# Reading a minibinder interface, one question at a time

The target is a co-chaperone DjlA N-terminal domain-containing protein from unclassified Deltaproteobacteria.

Target sequence: MPHHTDTQLDFWPVLIKQKETMNAADQRQYLGNLIAIATADAVVLMSENAFLAQVCANIGAPPELLVELLENRGSDIELRPLSRYSTRILCLEDMIELAMIDGDVALDEKKVIFVVAQKSGISKDIVLTLIHEARQRLEAAESPVVE

Starting minibinder, 72 residues: SLIKEFFNFLAFKYEKYPGVITKRTVDKYLGIFIEEAKNVSKEGSEEAEKEFLKEFKKEFKEIIKEAKKANQ

Modelled complex:
């Protein structure tokens, strides 16, 4: 495939520069929702720990928050909606991707995903769309050329 | 606004997965945010979608202007 050098205008750095910081309460809830997925079967895998660390950095949360939440295994964290629609969708996508780390979404993981979606006002159809997109990303497995 | 939420969402996704996001994937996410605009609107669904797309074009135009300044 001919290499398509992006001589076109690259707007992604502008979007990243404008990215809003997630507030501390939402950071805690975001990671708590993910930990609920990781601990649904009582075992946290090495790959799940790596994913959680990556998400923690991505949302700008302090690493000690993740350590605290993992030490408590997310116990007593209520499954409640995040404050912004963008972060609700982001969180659901990350929950789905975390659940798919070893190839299959377990029943207990599906329950958590759909409970969070319901509490967030996100329809089942949207959740199914997010699952479909996550499967396609995993099946691609490599960095595709961005058009 | 939902438009700013959409671009904020894309920024997080691109930062995590640079080079993975395709036009098709962006269009699917756009559809999700359009549906939310319809859900929260006091107006009809057709009018909500029209307003969302109008705001999208306006905001994207500003993003392109900023990108031209940064890359020139």
């Amino acid at each position: 495939m001919p290499h398509h050098t992006d001589t076109q205008l690259d707007f992604w750095p502008v979007l990243i520069k404008q990215k809003e910081t997630m507030n501390a309460a939402d950071q805690r809830q975001y990671l708590g929702n993910l930990i609920a997925i990781a601990t649904a079967d009582a075992v946290v895998l090495m790959s799940e720990n790596a994913f959680l660390a990556q998400v923690c950095a991505n949302i700008g949360a302090p690493p000690e928050l993740l350590v605290e939440l993992l030490e408590n295994r997310g116990s007593d964290i209520e499954l409640r909606p995040l404050s912004r629609y963008s972060t609700r969708i982001l969180c659901l996508e990350d929950m789905i991707e975390l659940a798919m780390i070893d190839g299959d979404v377990a029943l207990d993981e599906k329950k958590v995903i759909f409970v969070v979606a319901q509490k967030s006002g996100i329809s089942k159809d949207i959740v199914l769309t997010l699952i479909h997109e996550a499967r396609q990303r995993l099946e691609a497995a490599e960095s595709p050329v961005v058009e | 606004s939902l438009i700013k939420e959409f671009f904020n969402f894309l920024a997080f996704k691109y930062e995590k997965y640079p080079g993975v996001i395709t036009k098709r994937t962006v269009d699917k996410y756009l559809g999700i945010f359009i549906e939310e605009a319809k859900n929260v609107s006091k107006e009809g669904s057709e009018e909500a979608e029209k307003e969302f797309l109008k705001e999208f074009k306006k905001e994207f135009k500003e993003i392109i202007k900023e990108a031209k300044k940064a890359n020139q």

Every structure and binding outcome here comes from computational prediction rather than measurement.

## The site

The target offers a nonpolar patch near its N-terminus, around Leu9, Phe11, Trp12, Val14 and Leu15, and another around Tyr85, Ile89 and Leu90. Beside the second lie the acidic target residues Glu93, Asp94 and Glu97. The binder's helix 1 reaches both patches, helix 2 meets the second, and helix 3 the first.

Each step is compared with the parent sequence, the best design so far. Residues below belong to the binder unless identified as the target's.

## Step 1: tyrosine in place of Ile63

Does the variant with tyrosine in place of Ile63 lose affinity for the target?

Result: Yes, predicted affinity falls sharply. Ile63, in helix 3, rests against target Val14 and Leu15, whereas the variant cannot be placed reliably. A large ring with a polar tip probably crowds this nonpolar spot.

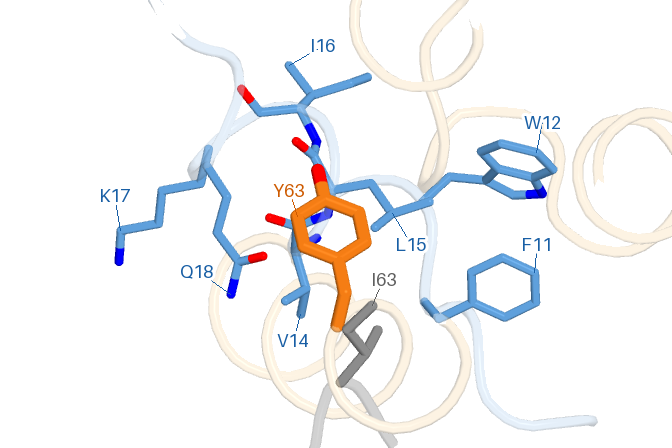
Tyrosine (orange) in place of Ile63 (gray), overlaid on the earlier pose, with target residues including Val14 and Leu15 in blue. These views use one predicted model apiece and draw its polar contacts as dashes; the discussion ignores those that don't recur across predictions.

## Step 2: phenylalanine in place of Tyr14

Does binding survive intact with phenylalanine in place of Tyr14?

Result: Yes, it is predicted to stay intact. This helix 1 ring still meets target Trp12 and Ile16 and adds target Leu15. The hydroxyl seems dispensable in this background, but with no clear gain, tyrosine stays.

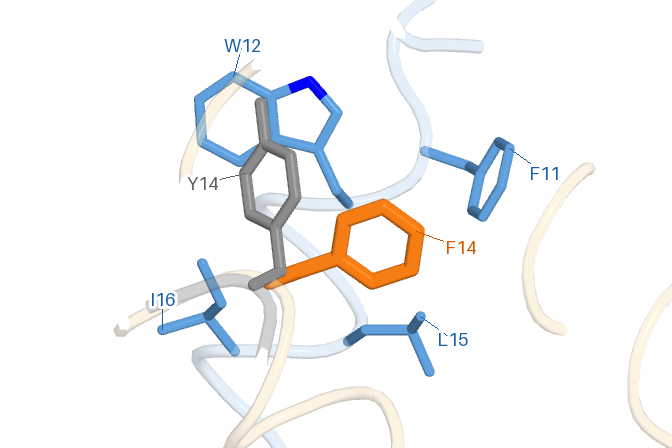
Phenylalanine in place of Tyr14, with target Trp12, Leu15 and Ile16.

## Step 3: valine in place of Lys28, tryptophan in place of Phe60

Would valine in place of Lys28 and tryptophan in place of Phe60 hurt the binder's grip?

Result: No, they improve the modelled grip, and this becomes the parent sequence. In helix 2, Val28 still touches target Glu133 but gives up lysine's salt bridge to it. In helix 3, Trp60 keeps the contact with target Phe11 and also reaches target Pro2. The broader ring may outweigh the lost charge pair, but neither substitution is tested alone.

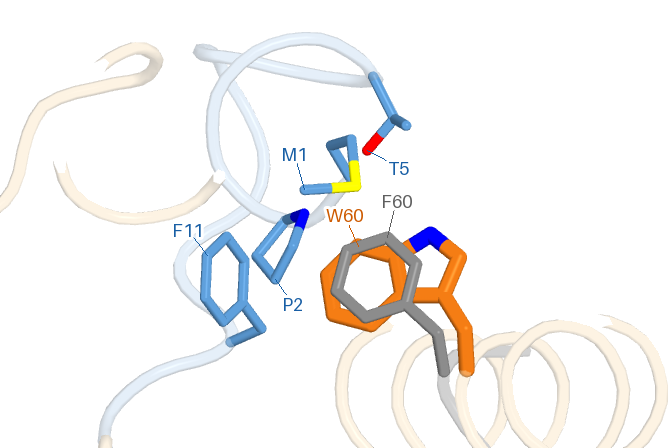
Tryptophan in place of Phe60, with target Pro2 and Phe11.

## Step 4: glycine in place of Ala11

Does glycine in place of Ala11 make a stronger binder than the parent sequence?

Result: No, the two are predicted to be about equivalent, and alanine stays. Its methyl group, on helix 1, lies against target Leu15 and Lys19, which glycine only grazes. That packing apparently contributes little.

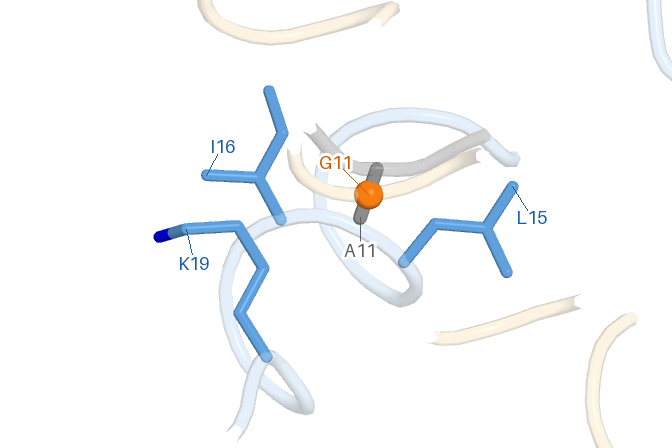
Glycine in place of Ala11, with target Leu15, Ile16 and Lys19.

## Step 5: histidine in place of Phe9, serine in place of Ile32

True or false: with histidine in place of Phe9 and serine in place of Ile32, the design no longer binds as well as the parent sequence?

Result: True, predicted binding is far poorer, with no dependable bound arrangement. In the parent, Phe9 of helix 1 covers target Ser86, Ile89 and Leu90, while Ile32 of helix 2 meets target Tyr85, Ile89 and Ile126. More polar side chains probably suit this patch badly, though the blame cannot be divided.

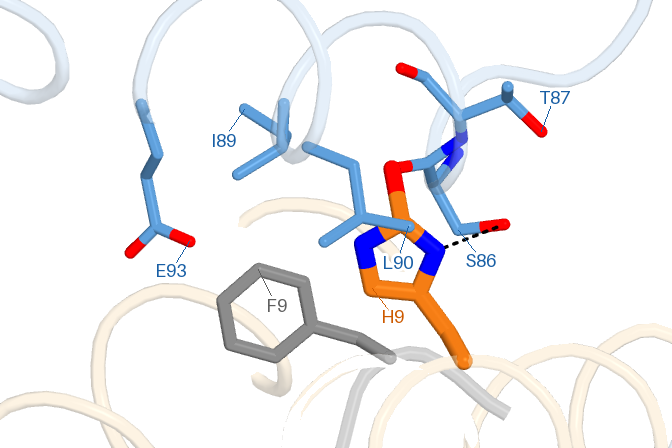
Histidine in place of Phe9, with target Ser86, Ile89 and Leu90.

## Step 6: proline in place of Tyr14, glutamate in place of Lys65

Is the interaction likely to be reinforced by proline in place of Tyr14 and glutamate in place of Lys65?

Result: No, it is predicted to be badly undermined, and the binder's placement becomes uncertain. In the parent, Tyr14 leans on target Trp12, while Lys65 of helix 3 has no consistent partner on the target. Proline removes the aromatic ring and tends to disrupt helices, making it the likelier, though unproven, cause.

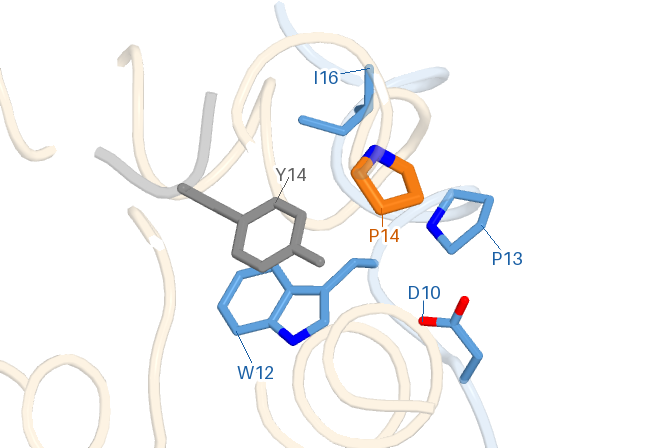
Proline in place of Tyr14, overlaid on the earlier pose, with target Trp12 and Ile16.

## Step 7: asparagine in place of Ala67

Does the variant with asparagine in place of Ala67 lose affinity?

Result: No, computed affinity is preserved. Ala67, in helix 3, sits against target Leu9 and Phe11, whereas asparagine only brushes target Phe11 and Val14. Looser packing seems tolerable here, and the parent is unchanged.

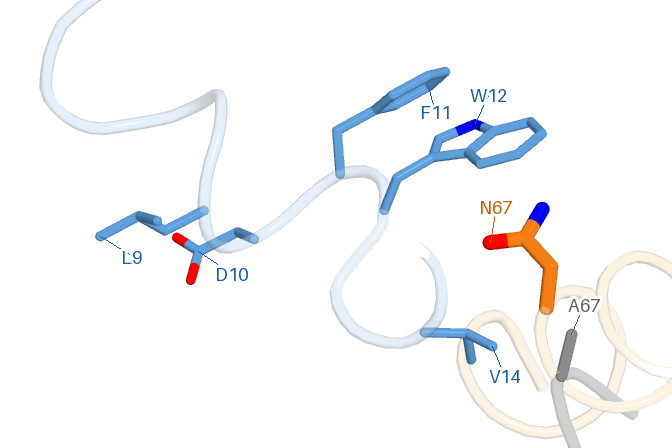
Asparagine in place of Ala67, with target Leu9, Phe11 and Val14.

## Step 8: arginine in place of Glu5, lysine in place of Tyr29

Does binding survive intact with arginine in place of Glu5 and lysine in place of Tyr29?

Result: No, predicted binding weakens greatly. Glu5, in helix 1, forms a salt bridge with target Arg84 and hydrogen bonds with target Ser86. Arginine loses these and brings like charges together. In helix 2, Tyr29 hydrogen bonds to target Glu93 and Arg137; lysine pairs with the former but puts positive charge beside the latter. Repulsion at either position could explain the loss.

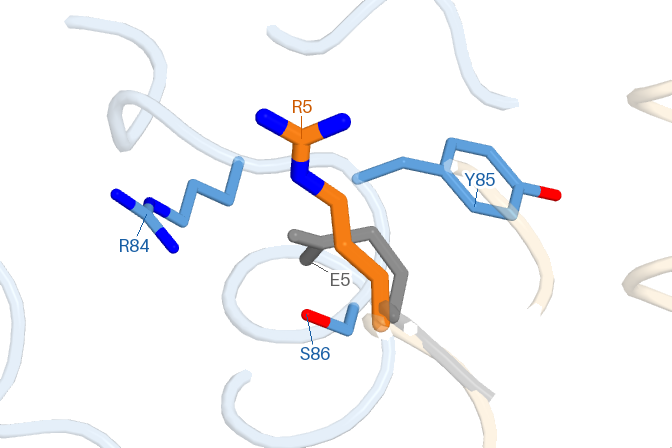
Arginine in place of Glu5, with target Arg84, Tyr85 and Ser86.

## Step 9: glutamate in place of Phe9

Would glutamate in place of Phe9 hurt the binder's grip?

Result: Yes, the expected grip is much weaker, and no convincing complex emerges. A carboxylate is costly to bury where the ring covers target Ile89 and Leu90. This substitution isolates position 9 and, in keeping with step 5, suggests it needs a hydrophobic side chain.

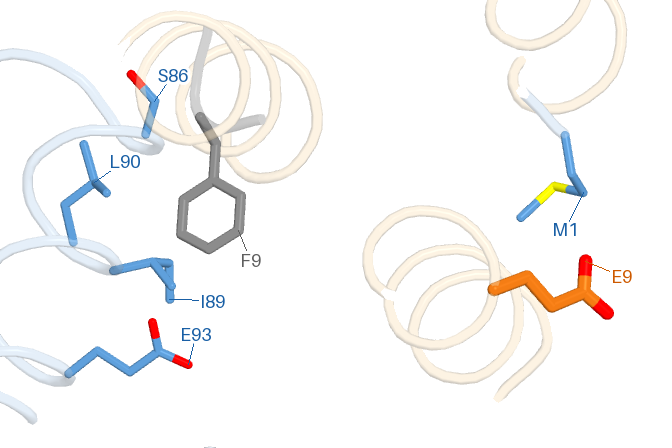
Glutamate in place of Phe9, overlaid on the earlier pose, with target Ile89, Leu90 and Glu93.

## Step 10: tyrosine in place of Glu59

Does tyrosine in place of Glu59 make a stronger binder than the parent sequence?

Result: No, modelled binding is about equivalent, so glutamate stays. From helix 3, Glu59 hardly reaches target Gln18, while tyrosine lies against it and forms a hydrogen bond. An added contact need not bring a gain.

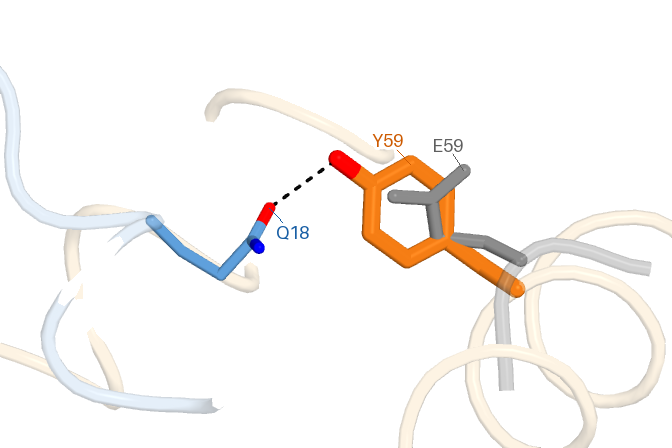
Tyrosine in place of Glu59, with target Gln18.

## Step 11: tyrosine in place of Leu10

True or false: with tyrosine in place of Leu10, the design no longer binds as well as the parent sequence?

Result: False, it is predicted to bind about as well. Leu10, in helix 1, contacts target Trp12, while tyrosine only skims target Leu15. New hydrogen bonds, from Tyr14 to target Asp10 and from Glu15 to target Asn58, may compensate. Leucine stays.

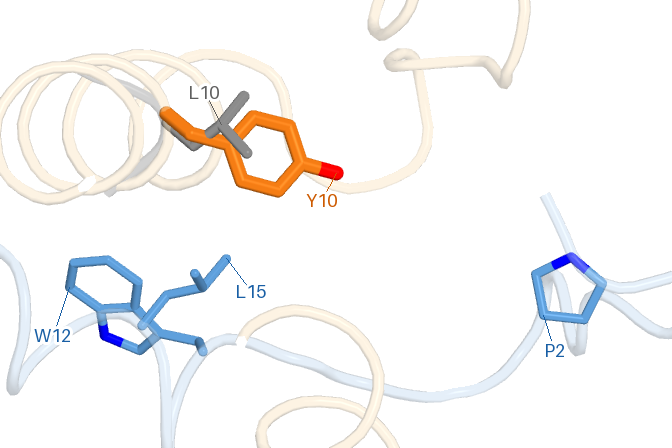
Tyrosine in place of Leu10, with target Pro2, Trp12 and Leu15.

## Step 12: arginine in place of Lys23, glutamine in place of Asn71

Is the interaction likely to be reinforced by arginine in place of Lys23 and glutamine in place of Asn71?

Result: No, the prediction leaves it much as it is, and neither is kept. In helix 2, Lys23 has no lasting target contact, and arginine only grazes target His4. In helix 3, Gln71 retains contact with target Leu9 and adds a hydrogen bond to the backbone of target Asp10. Both substitutions conserve the chemistry, which may be why little changes.

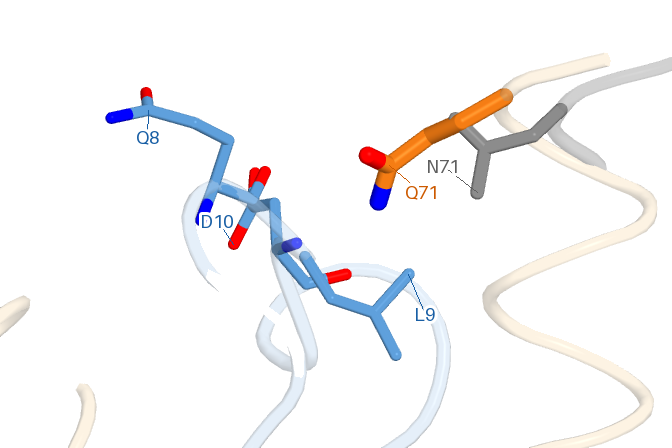
Glutamine in place of Asn71, with the old binder overlaid on the new pose beside target Gln8, Leu9 and Asp10.

## Step 13: valine in place of Ile63

Does the variant with valine in place of Ile63 lose affinity?

Result: No, it gains predicted affinity and becomes the parent sequence. Valine keeps contact with target Val14 and trades target Leu15 for target Phe11, while Asn71 now touches target Asp10. Given tyrosine's result in step 1, a compact nonpolar side chain may let helix 3 settle better.

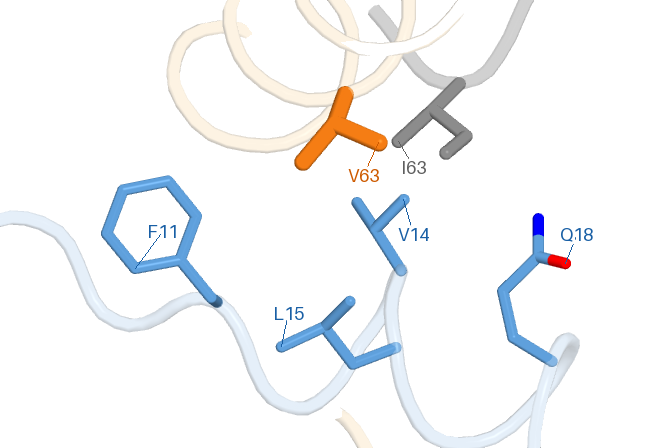
Valine in place of Ile63, with target Phe11, Val14 and Leu15.

## Step 14: methionine in place of Lys68

Does binding survive intact with methionine in place of Lys68?

Result: Yes, computed binding is intact, and the parent stands. Either side chain reaches from helix 3 to target Leu9, suggesting that this contact uses lysine's carbon chain rather than its charge.

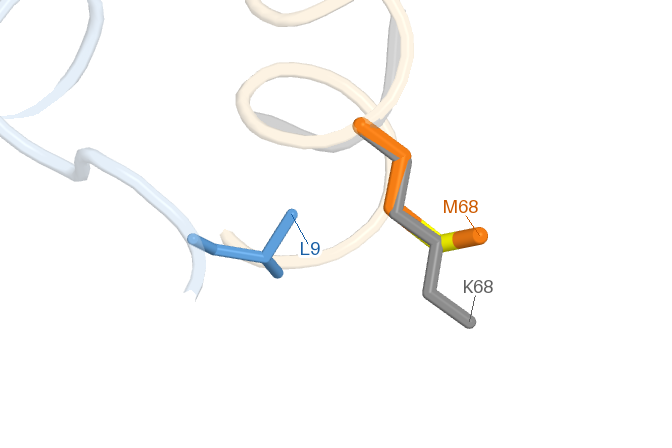
Methionine in place of Lys68, with target Leu9.

## Step 15: leucine in place of Phe12, proline in place of Lys16

Would leucine in place of Phe12 and proline in place of Lys16 hurt the binder's grip?

Result: Yes, they are predicted to weaken it severely. Leucine keeps phenylalanine's contacts with target Lys19 and Leu90. Proline touches target Asn58 but forfeits lysine's salt bridges to target Asp94 and Glu97, and may distort the end of helix 1. That points to proline without clearing leucine.

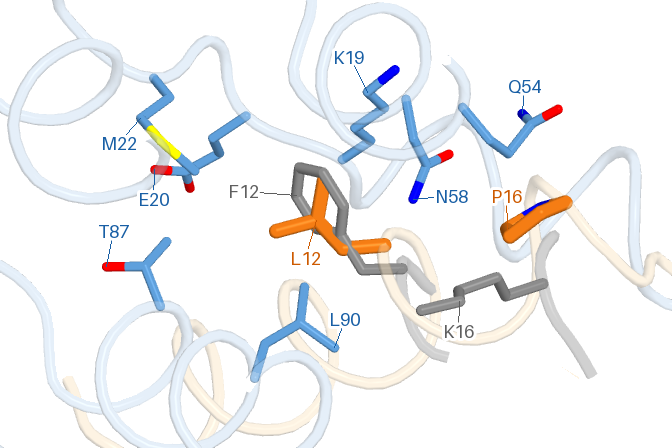
Leucine in place of Phe12 and proline in place of Lys16, with target Lys19, Asn58 and Leu90.

## Step 16: methionine in place of Lys13

Does methionine in place of Lys13 make a stronger binder than the parent sequence?

Result: No, it is predicted to be far weaker, with no trustworthy placement. Lys13, in helix 1, lies along target Leu90 and pairs with target Glu93. Methionine can mimic the carbon chain but not the salt bridge. Unlike at position 68, the charge appears to matter, even with target Arg137 nearby.

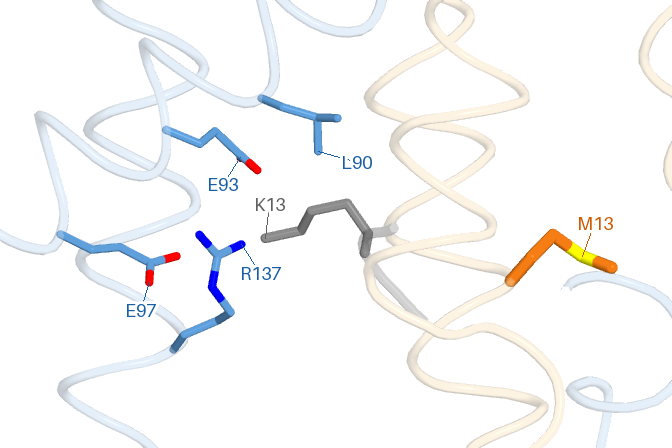
Methionine in place of Lys13, overlaid on the earlier pose, with target Leu90, Glu93 and Arg137.

## Step 17: glutamine in place of Phe33

True or false: with glutamine in place of Phe33, the design no longer binds as well as the parent sequence?

Result: True, modelled binding is far worse. Phe33, in helix 2, presses against target Tyr85 and Ser86. Glutamine keeps only the former, and contacts shift along helix 1. The ring may both cover the target and help position the binder's helices.

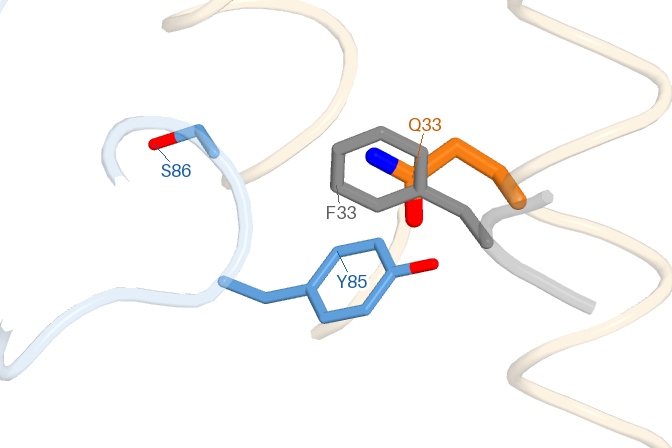
Glutamine in place of Phe33, with target Tyr85 and Ser86.

## Step 18: arginine in place of Glu5, proline in place of Leu10

Is the interaction likely to be reinforced by arginine in place of Glu5 and proline in place of Leu10?

Result: No, it is expected to be greatly undermined, and the bound geometry is unresolved. Arginine again removes the acidic partner of target Arg84. Leu10 only brushes target Leu15 in this parent, but proline could kink helix 1. Either or both may be responsible.

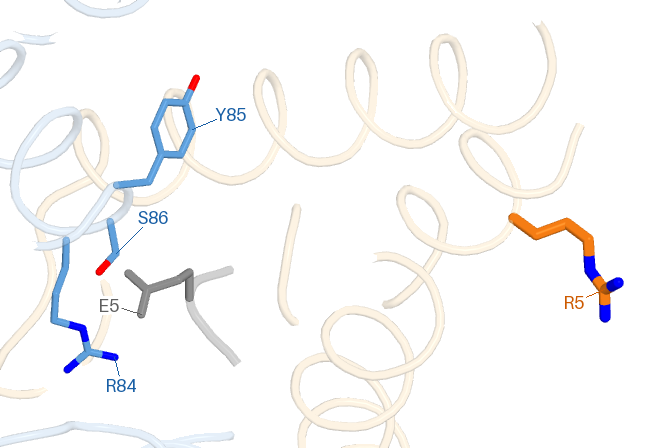
Arginine in place of Glu5, overlaid on the earlier pose, with target Arg84, Tyr85 and Ser86.

## Step 19: aspartate in place of Glu35

Does the variant with aspartate in place of Glu35 lose affinity?

Result: No, predicted affinity is preserved, and glutamate stays. Glu35, in helix 2, scarcely meets target Ile126. Aspartate makes fuller contact, but an acid probably gains little against a nonpolar side chain.

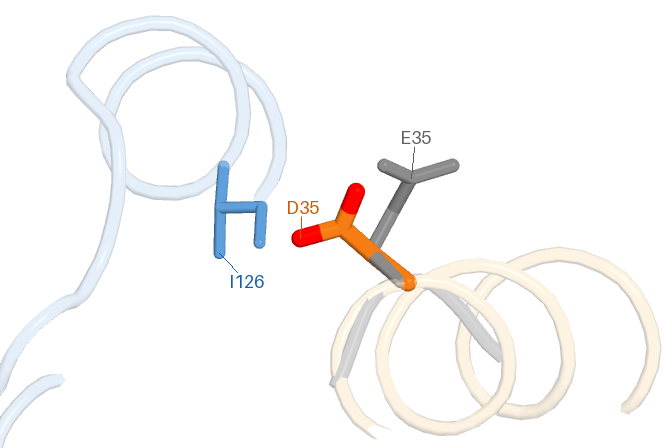
Aspartate in place of Glu35, with target Ile126.

## The resulting design

The best design comes from step 13 and carries valine in place of Lys28, tryptophan in place of Phe60 and valine in place of Ile63. It is predicted to bind far better than the start, with a confidently modelled interface.

Final sequence: SLIKEFFNFLAFKYEKYPGVITKRTVDVYLGIFIEEAKNVSKEGSEEAEKEFLKEFKKEWKEVIKEAKKANQ

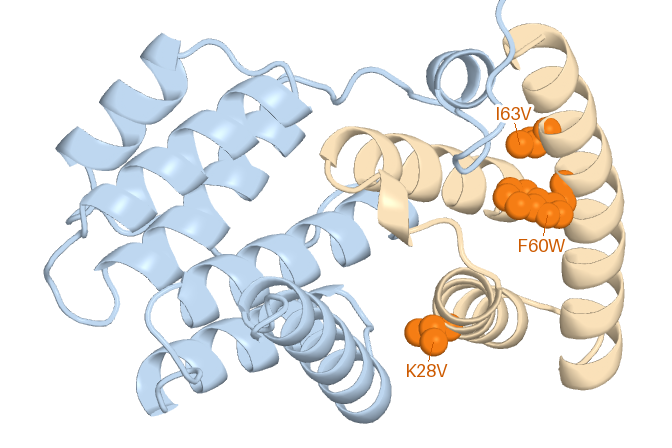
The final complex, with the target pale blue, the binder pale orange and side chains that differ from the start as orange spheres.

## What does this target want from a binder?

The predictions favor hydrophobic cover for target Tyr85, Ile89 and Leu90. Single substitutions support Phe9 and Phe33 in this role, while the case for Ile32 rests on a paired change.

They also favor complementary charges, most clearly Lys13 against target Glu93. Lys16 near target Asp94 and Glu97, Glu5 near target Arg84, and the hydrogen-bonding Tyr29 look worth keeping, though none is tested alone.

Against target Phe11 and Val14, they favor a compact nonpolar residue at position 63. Trp60 and Val28 are favored as a pair. Positions 11, 35, 59, 67 and 68 tolerate the substitutions tried without benefiting.

The predictions argue against a bulky ring at 63, polar side chains at 9 or 33, and loss of the positive charge at 13. With less certainty, they also argue against arginine at 5 and proline within helix 1.